# Mutating a minibinder against a Paracoccus VapC toxin

The surface this binder covers is mostly helical, with a few loop and strand residues at its margins. It belongs to a VapC family toxin from a type II toxin-antitoxin system of Paracoccus. The binder, a small protein of 91 residues, meets it mainly through its second and fourth helices, with the fifth at the edge.

Target sequence: MNYLIDTHLLLWAAFGADRLPDRARAIMAEPRHRLWFSAASIWEVSIKRALDRPDFRVDPGVLRAGLLSNDYHELPVEGRHCLALTALPALHSDPFDRMLLAQAITEGLILLTADRAIGRYGGPVEMV

Starting binder sequence: MVEEKVEELLRIVERIVRRNPGKDRSEIFEEIFREFDKFDVDELEKVLAYLEARSSDDDDDIRQLLIFALNEYLNFYKIKAERREQRRRRQ

The predicted pose of the binder on its target:
């Protein structure tokens, strides 16, 4: 199975692995699965870091380095992913979540997420 | 004993930083993680515990880099160890 891992789960894998939901941990630990992260998730972390919040100190470059060093595959954001957004229902959702779902649809990946709002889109989403 | 390992790791991180002037943090951390692969994970865990027990806002940049790198490495290690265990069971 090819999983696109959402931003929150990536952050937990890198910086709070004990907080991963049991199902997410089982999926991410399964050696037959290929794990992907989107450049959109790196962009989201970059935006949160730029806001200089006291409770958010994650360096996006360090997150990316850790992911690549641990056999996660990077998915760039391409124009066709951006166009795929037009096919999504007009629901109230985070623009980064919408991009991740559009990429999962376009690339034939399963979006792994704990965010119930994303699960309501009905696409290739696995809830944890 | 742990203090000697702490000093060794600090020297490794400092050398990597000095050898890579102008490099971004992602490149530096990739090299640091490769060096951590050479150590026993139990030793890395003890070093992290030692450093965190003595952590302060006044810590120098190299010490803070080592703490952060150890934290990320060990978090990914927990998942990675489970993947290797599952692979062995299938062979």
């Amino acid at each position: 199975m090819n999983y696109l891992i959402d931003t929150h789960l990536l952050l937990w894998a890198a910086f709070g692995a004990d907080r991963l939901p049991d199902r997410a941990r089982a999926i991410m630990a399964e050696p037959r699965h290929r794990l992907w992260f989107s450049a959109a998730s790196i962009w989201e972390v970059s935006i949160k870091r730029a806001l200089d919040r006291p409770d958010f100190r994650v360096d996006p470059g360090v997150l990316r380095a850790g992911l690549l060093s641990n056999d996660y595959h990077e998915l760039p954001v391409e124009g066709r992913h951006c166009l795929a957004l037009t096919a999504l229902p007009a629901l109230h959702s985070d623009p980064f979540d919408r991009m991740l779902l559009a990429q999962a649809i376009t690339e034939g990946l399963i979006l792994l997420t704990a965010d119930r709002a994303i699960g309501r889109y009905g696409g290739p989403v696995e809830m944890v | 004993m742990v203090e000697e390992k702490v000093e060794e790791l600090l020297r490794i991180v400092e050398r990597i930083v000095r050898r890579n002037p102008g490099k971004d943090r992602s490149e530096i951390f990739e090299e640091i993680f490769r060096e951590f692969d050479k150590f026993d994970v139990d030793e890395l865990e003890k070093v992290l515990a030692y450093l965190e027990a003595r952590s302060s806002d006044d810590d120098d940049d190299i010490r803070q880099l080592l703490i952060f790198a150890l934290n990320e490495y060990l978090n990914f290690y927990k998942i990675k160890a489970e993947r290797r265990e599952q692979r062995r069971r299938r062979q």

All structures and binding outcomes here are computed, and none is measured in the lab. Each design is made from, and compared with, the best one so far, which we call the baseline. Mutations are always in the binder.

## Glutamate 82 to arginine, arginine 83 to leucine

In helix 5, Glu82 grazes target Arg25 and Ala29, while Arg83 hydrogen-bonds to the backbone of target Met28 and Glu30 and rests on Ala29. In short, mutating both likely means much worse binding.

No reliable pose emerges. Lost hydrogen bonds or a new positive charge near target Arg25 could be responsible, but we cannot separate them. The starting design remains the baseline.

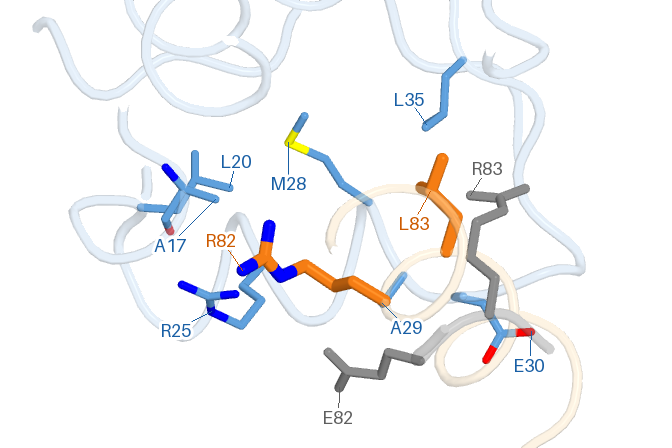
Glutamate 82 to arginine and arginine 83 to leucine, laid onto the earlier pose near target Arg25, Met28, Ala29 and Glu30, with old side chains gray, new ones orange and target residues blue. Each close-up shows one of several predicted models, with close polar atoms joined by dashes; the discussion ignores those that don't recur across predictions.

## Arginine 25 to glutamate, asparagine 71 to leucine, glutamate 72 to valine

Arg25, in binder helix 2, forms a salt bridge with target Asp59. In helix 4, Asn71 brushes target Ala14, and Glu72 lies against target Ala14, Phe15 and Val62. With these three mutations, predicted affinity climbs sharply.

Val72 keeps the same partners, and Leu71 lightly touches target Ala14 and Phe15. Removing a charge from this nonpolar patch plausibly outweighs placing Glu25 beside the like-charged target Asp59, though no mutation is tested alone. All three enter the baseline.

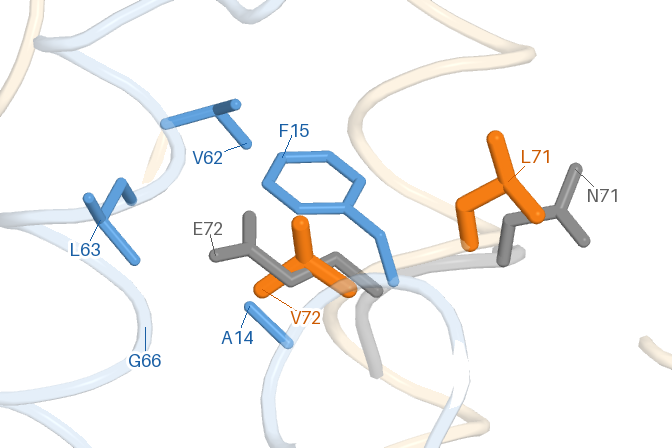
Glutamate 72 to valine and asparagine 71 to leucine, near target Ala14, Phe15 and Val62.

## Phenylalanine 76 to valine

Phe76, in helix 4, sits among target Ala13, Ala14, Gly66, Leu67, Asn70 and Tyr72. The computed verdict on valine here is a large loss.

The binder has no dependable placement. Valine is probably too short to fill the pocket, and we keep phenylalanine.

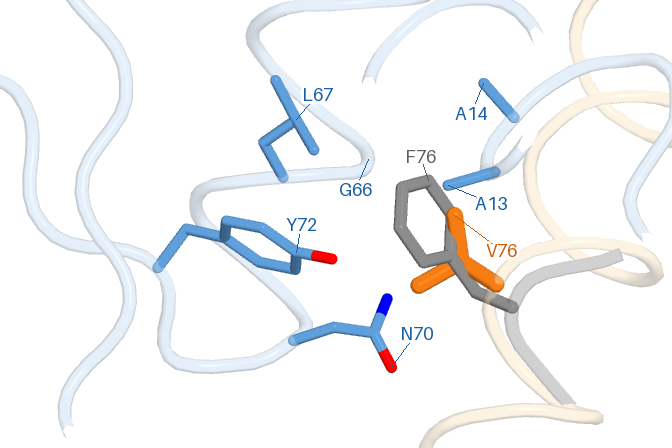
Phenylalanine 76 to valine, among target Ala13, Ala14, Gly66, Leu67, Asn70 and Tyr72.

## Phenylalanine 68 to asparagine

Phe68, also in helix 4, lies against target Asp59 and Val62. Asparagine leaves the modelled hold on the target tighter than the baseline's.

Asn68 retains only the Val62 contact, and farther away binder Arg87 meets target Pro31. A small polar group may suit the neighborhood of an aspartate better than a ring does. Asn68 is carried forward.

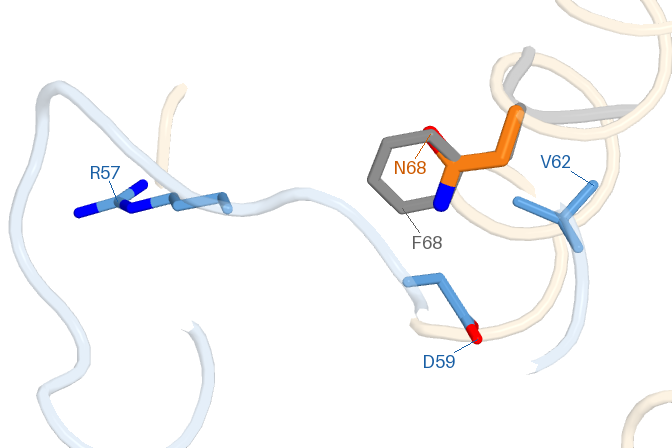
Phenylalanine 68 to asparagine, beside target Arg57, Asp59 and Val62.

## Phenylalanine 76 to tyrosine

We return to the ring enclosed by target Ala13, Ala14, Gly66, Leu67, Asn70 and Tyr72. The tyrosine variant is expected to lose a great deal of affinity.

Tyr76 hydrogen-bonds to the backbone of target Leu10 but leaves Gly66, and binder Val72 and Asn75 lose packing. The new bond apparently cannot pay for fitting a hydroxyl into this largely nonpolar pocket. Phenylalanine stays.

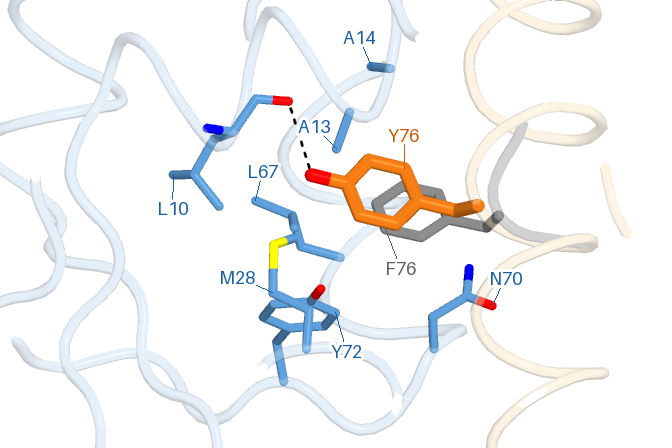
Phenylalanine 76 to tyrosine, with target Leu10, Ala13, Ala14, Leu67 and Tyr72.

## Phenylalanine 76 to methionine

The same ring, lodged between target Ala14 and Leu67, now gives way to a flexible chain. Should methionine be adopted, the target is predicted to be held about equally tightly.

Met76 reaches all the old partners except target Ala13. Taken with valine and tyrosine, this suggests that the pocket needs nonpolar bulk and reach, but not necessarily a ring. The baseline stands.

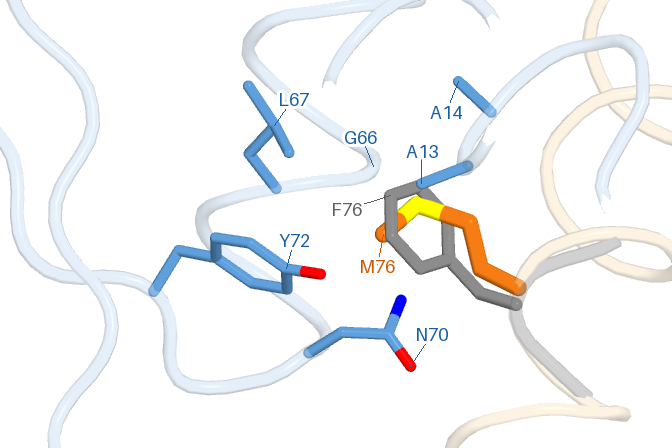
Phenylalanine 76 to methionine, among target Ala13, Ala14, Gly66, Leu67, Asn70 and Tyr72.

## Phenylalanine 29 to isoleucine

Phe29, in helix 2, covers target Asp59, Gly61 and Val62. Put briefly, isoleucine likely makes no real difference to binding.

Ile29 trades target Asp59 for Ala65, while binder Asn68 gains hydrogen bonds to the backbone of target Arg57 and Asp59. Some nearby packing disappears, so the changes may cancel. Phe29 remains for now.

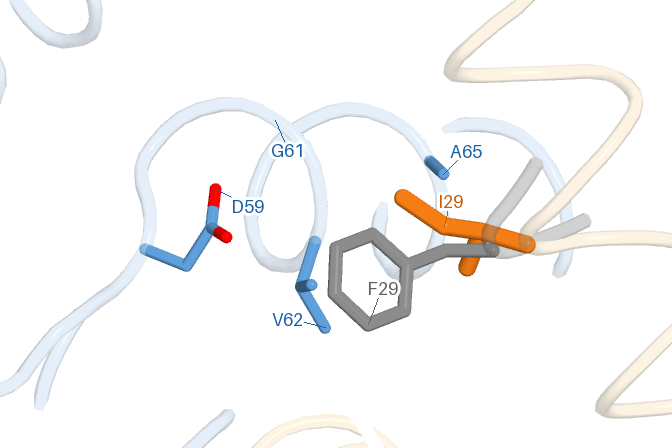
Phenylalanine 29 to isoleucine, over target Asp59, Gly61, Val62 and Ala65.

## Isoleucine 79 to tyrosine

Ile79, at the end of helix 4, rests on target Ala13, Ala17 and Ala29. When it becomes tyrosine, computed affinity slips.

Tyr79 hydrogen-bonds to the backbone of target Ala13 and reaches Leu20, but leaves Ala17 and Ala29. Binder Asn75 also loses its hydrogen bond to target Ala17. The ring may fit these alanines less neatly, and it is dropped.

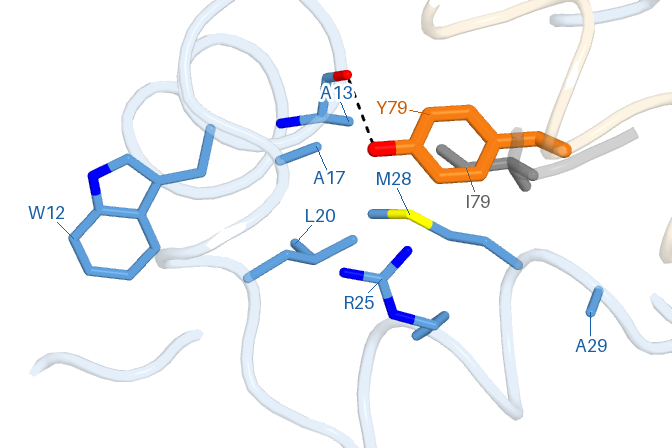
Isoleucine 79 to tyrosine, near target Ala13, Ala17, Leu20 and Ala29.

## Glutamate 25 to asparagine, valine 72 to leucine, asparagine 75 to tyrosine

Binder Glu25 lies by target Asp59 and Gly61, and binder Val72 against target Ala14, Phe15 and Val62. Asn75, in helix 4, touches target Phe15 and hydrogen-bonds to the backbone of Ala14 and Ala17. The prediction for this trio is a heavy loss of binding.

No trustworthy pose is found. Enlarging two close-packed residues and removing the asparagine's hydrogen bonds could both contribute, but blame cannot be assigned. None is kept.

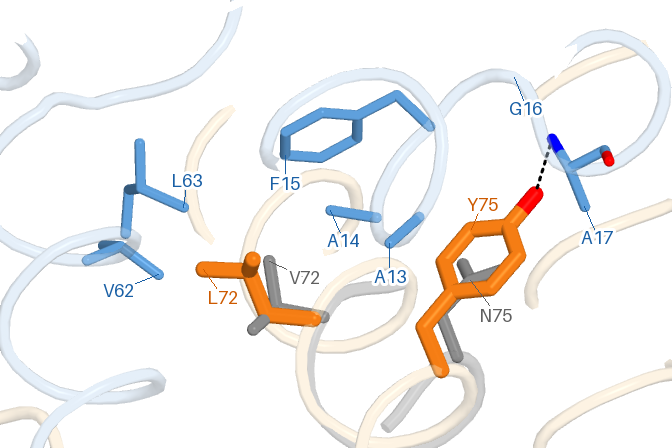
Asparagine 75 to tyrosine and valine 72 to leucine, near target Ala14, Phe15, Ala17 and Val62.

## Alanine 69 to tryptophan, arginine 83 to valine

Binder Ala69, in helix 4, just reaches target Val62, and binder Arg83 rests on target Ala29. Together the mutations leave the predicted grip looser than the baseline's.

Trp69 presses on target Val62 and Val83 keeps target Ala29, but helix 2 loses contacts with target Gly61 and Ala65. The bulky tryptophan may displace that helix, although the arginine's removal could also matter. We keep neither.

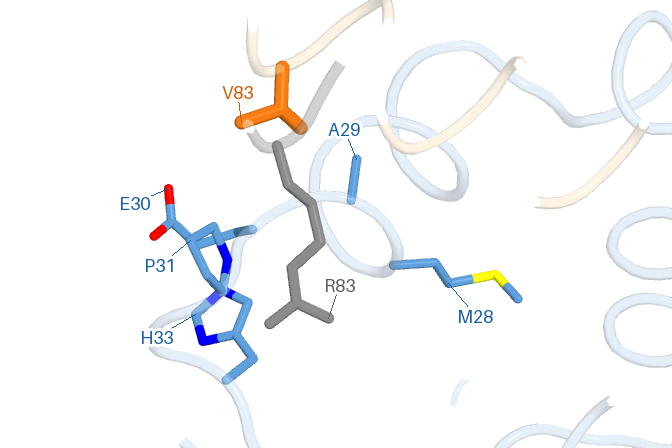
Arginine 83 to valine, near target Met28, Ala29 and Glu30.

## Glutamate 82 to histidine

In the current baseline, Glu82 lies against target Arg25 and Ala29. The histidine variant is expected to keep roughly the same affinity.

His82 touches only target Arg25, while binder Ile79 picks up target Leu20 and Met28. The negative charge seems dispensable at this edge, and the baseline is unchanged.

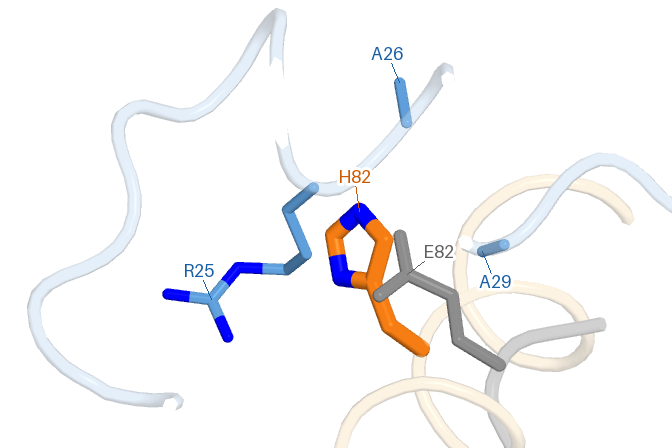
Glutamate 82 to histidine, beside target Arg25, Ala26 and Ala29.

## Glutamate 25 to tyrosine

Binder Glu25 touches target Gly61 and sits near the like charge of Asp59. With tyrosine in its place, the model has the target held more weakly.

Tyr25 finds no lasting partner, the pose shifts, and helix 2 loses packing on target Gly61 and Ala65. Removing an apparent repulsion need not help, perhaps because the replacement alters how the helix sits. Glu25 stays.

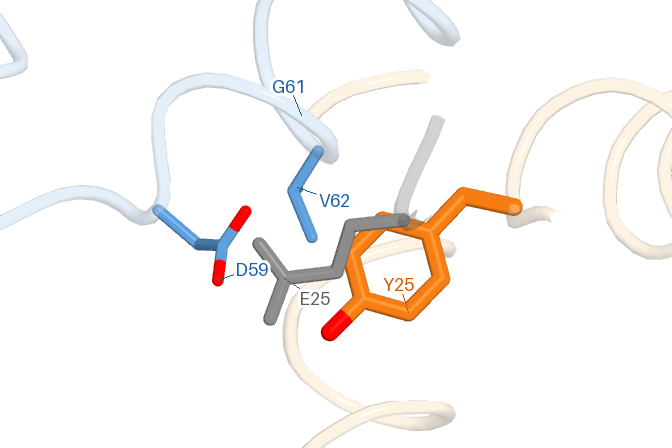
Glutamate 25 to tyrosine, near target Asp59, Gly61 and Val62.

## Glutamate 30 to histidine, isoleucine 79 to methionine

Binder Glu30, in helix 2, rests on target Ala65, and Ile79 on target Ala13, Ala17 and Ala29. The likely upshot of this pair is worse binding.

His30 only skims target Ala65 and Ser69, while Met79 exchanges the alanines for target Leu20. Leaving the alanines echoes the tyrosine result at 79, but either mutation could be responsible. Both are discarded.

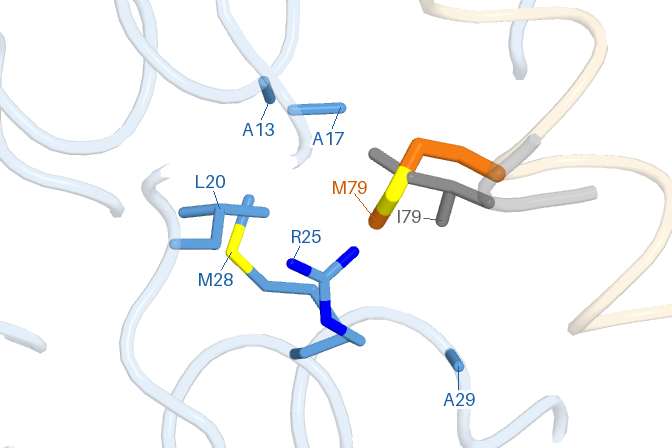
Isoleucine 79 to methionine, near target Ala13, Ala17, Leu20 and Ala29.

## Serine 26 to alanine

Ser26, in helix 2, fits against target Gly61, Arg64 and Ala65 and hydrogen-bonds to Arg64. Where alanine replaces it, modelled affinity falls.

Ala26 makes only glancing contact with target Arg64 and Ala65. The missing hydroxyl probably supplied both a hydrogen bond and a close fit, so serine is retained.

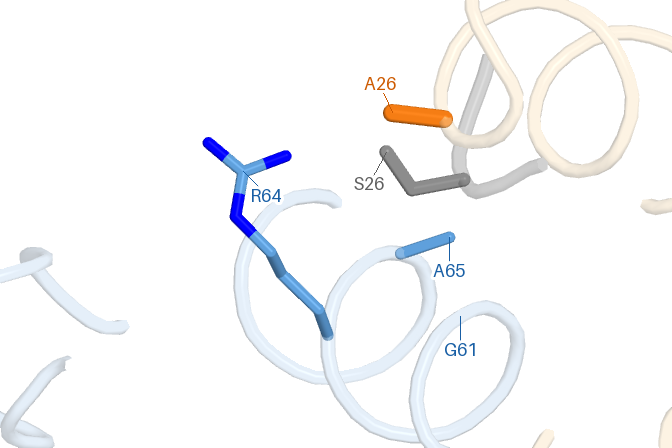
Serine 26 to alanine, facing target Gly61, Arg64 and Ala65.

## Isoleucine 79 to asparagine

Here Ile79, on target Ala13, Ala17 and Ala29, becomes a polar residue of similar size. The computed call is a loss of binding.

Asn79 hardly reaches target Ala13 and Ala17. Every replacement tried here gives up some alanine packing, suggesting that isoleucine's branched, nonpolar shape matters. It stays in the baseline.

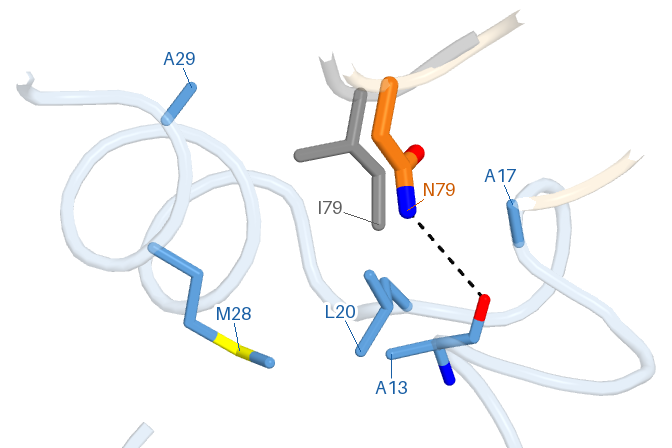
Isoleucine 79 to asparagine, near target Ala13, Ala17 and Ala29.

## Glutamate 30 to arginine

This mutation reverses the charge of binder Glu30, which lies on target Ala65. It leaves the predicted hold about as it was.

Arg30 rests on the same alanine, and other contacts are undisturbed. The contact probably uses the side chain's carbon stem, whatever its tip carries. The baseline keeps glutamate.

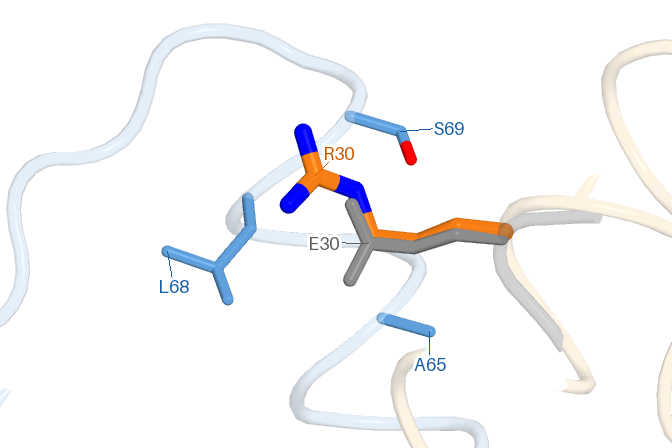
Glutamate 30 to arginine, near target Ala65, Leu68 and Ser69.

## Phenylalanine 29 to tyrosine, lysine 80 to tyrosine

Phe29 covers target Asp59, Gly61 and Val62. Lys80, in the loop after binder helix 4, hydrogen-bonds to target Asn70. This double variant is predicted to gain affinity.

Tyr29 keeps the old packing, adds target Ala65 and hydrogen-bonds to Asp59. Tyr80 lies against target Asn70 and Tyr72, hydrogen-bonding to the latter. Each ring appears to combine packing with a satisfied hydroxyl, though their shares of the gain are unknown. Both join the baseline.

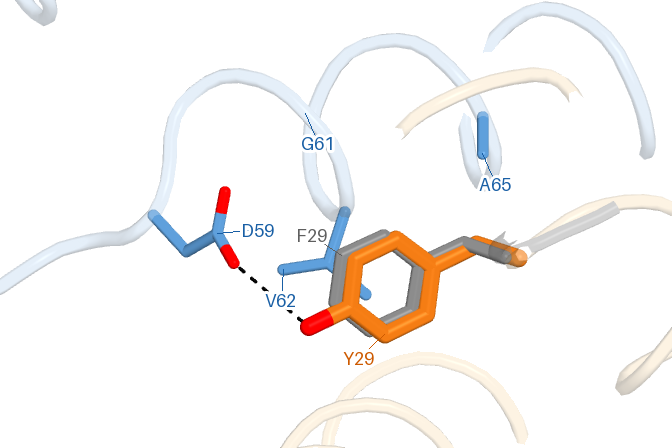
Phenylalanine 29 to tyrosine, over target Asp59, Gly61, Val62 and Ala65.

## Alanine 81 to proline

Ala81 begins helix 5 and has no persistent contact with the target. Should proline take its place, the target is expected to be held more tightly.

Pro81 makes no lasting contact either, but binder Arg83 gains a salt bridge with target Asp71 and a hydrogen bond to the backbone of Asn70. Proline often suits the start of a helix and may reorient this one. It is carried forward.

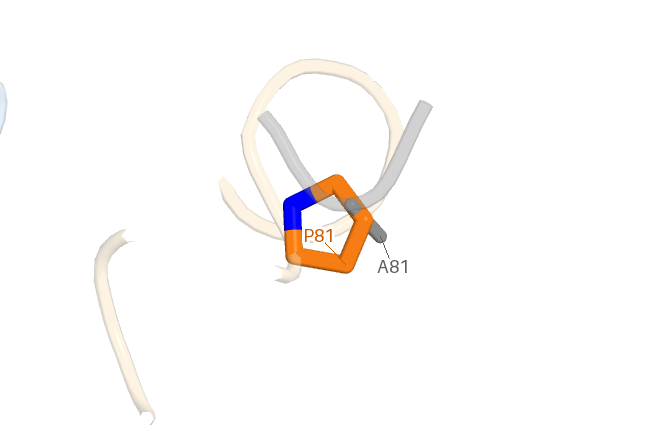
Alanine 81 to proline, with no target residue close enough to be drawn.

## Glutamate 30 to methionine

Binder Glu30 now lies against target Ala65 and Leu68. In brief, methionine likely leaves binding unchanged.

Met30 has the same partners, while binder Ser26 moves its hydrogen bond from target Arg64 to the backbone of Gly61. Charge again seems unimportant at position 30, and the baseline stands.

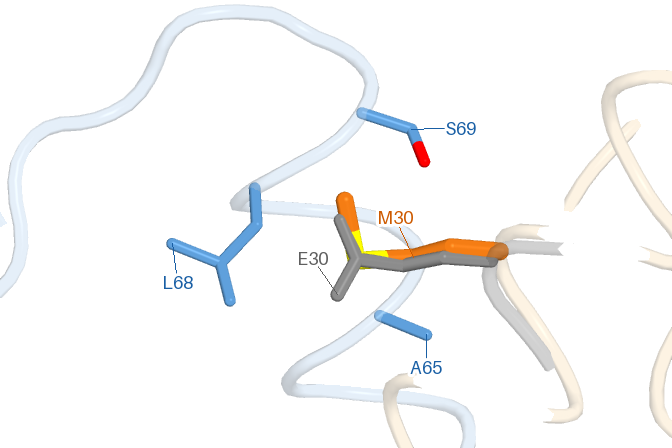
Glutamate 30 to methionine, near target Ala65, Leu68 and Ser69.

## The resulting design

The best design overall carries Glu25, Tyr29, Asn68, Leu71, Val72, Tyr80 and Pro81. It is predicted to bind far better than the start, with a confidently modelled interface.

Final binder sequence: MVEEKVEELLRIVERIVRRNPGKDESEIYEEIFREFDKFDVDELEKVLAYLEARSSDDDDDIRQLLINALLVYLNFYKIYPERREQRRRRQ

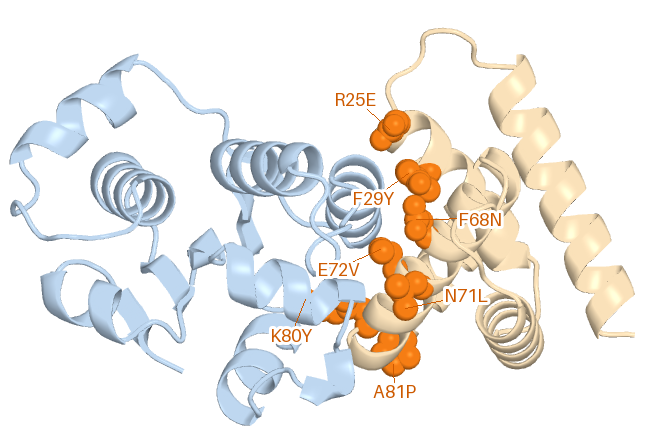
The whole final complex, with the target pale blue, the binder pale orange and side chains that differ from the start as orange spheres.

## What this target wants from a binder

The predictions favor a nonpolar center on binder helix 4. Position 76 needs phenylalanine or methionine in the pocket between target Ala14 and Leu67, and position 79 does best with isoleucine against target Ala13 and Ala17. Leu71 and Val72 cover the patch around target Phe15, while Asn75 bonds to the nearby backbone, although these are only tested in combinations.

Around that center, the predictions favor polar groups with partners: binder Ser26 with target Arg64, binder Asn68 and Tyr29 with target Asp59, and binder Tyr80 with target Tyr72. Proline at 81 appears to help indirectly, by bringing binder Arg83 to target Asp71. Positions 30 and 82 tolerate changes of charge.

The modelled results argue against a short or hydroxyl-bearing side chain at 76, tyrosine or asparagine at 79, tyrosine at 25 and removal of the hydroxyl at 26. Extra bulk at 69, 72 and 75 is also suspect, on the weaker evidence of combined mutations.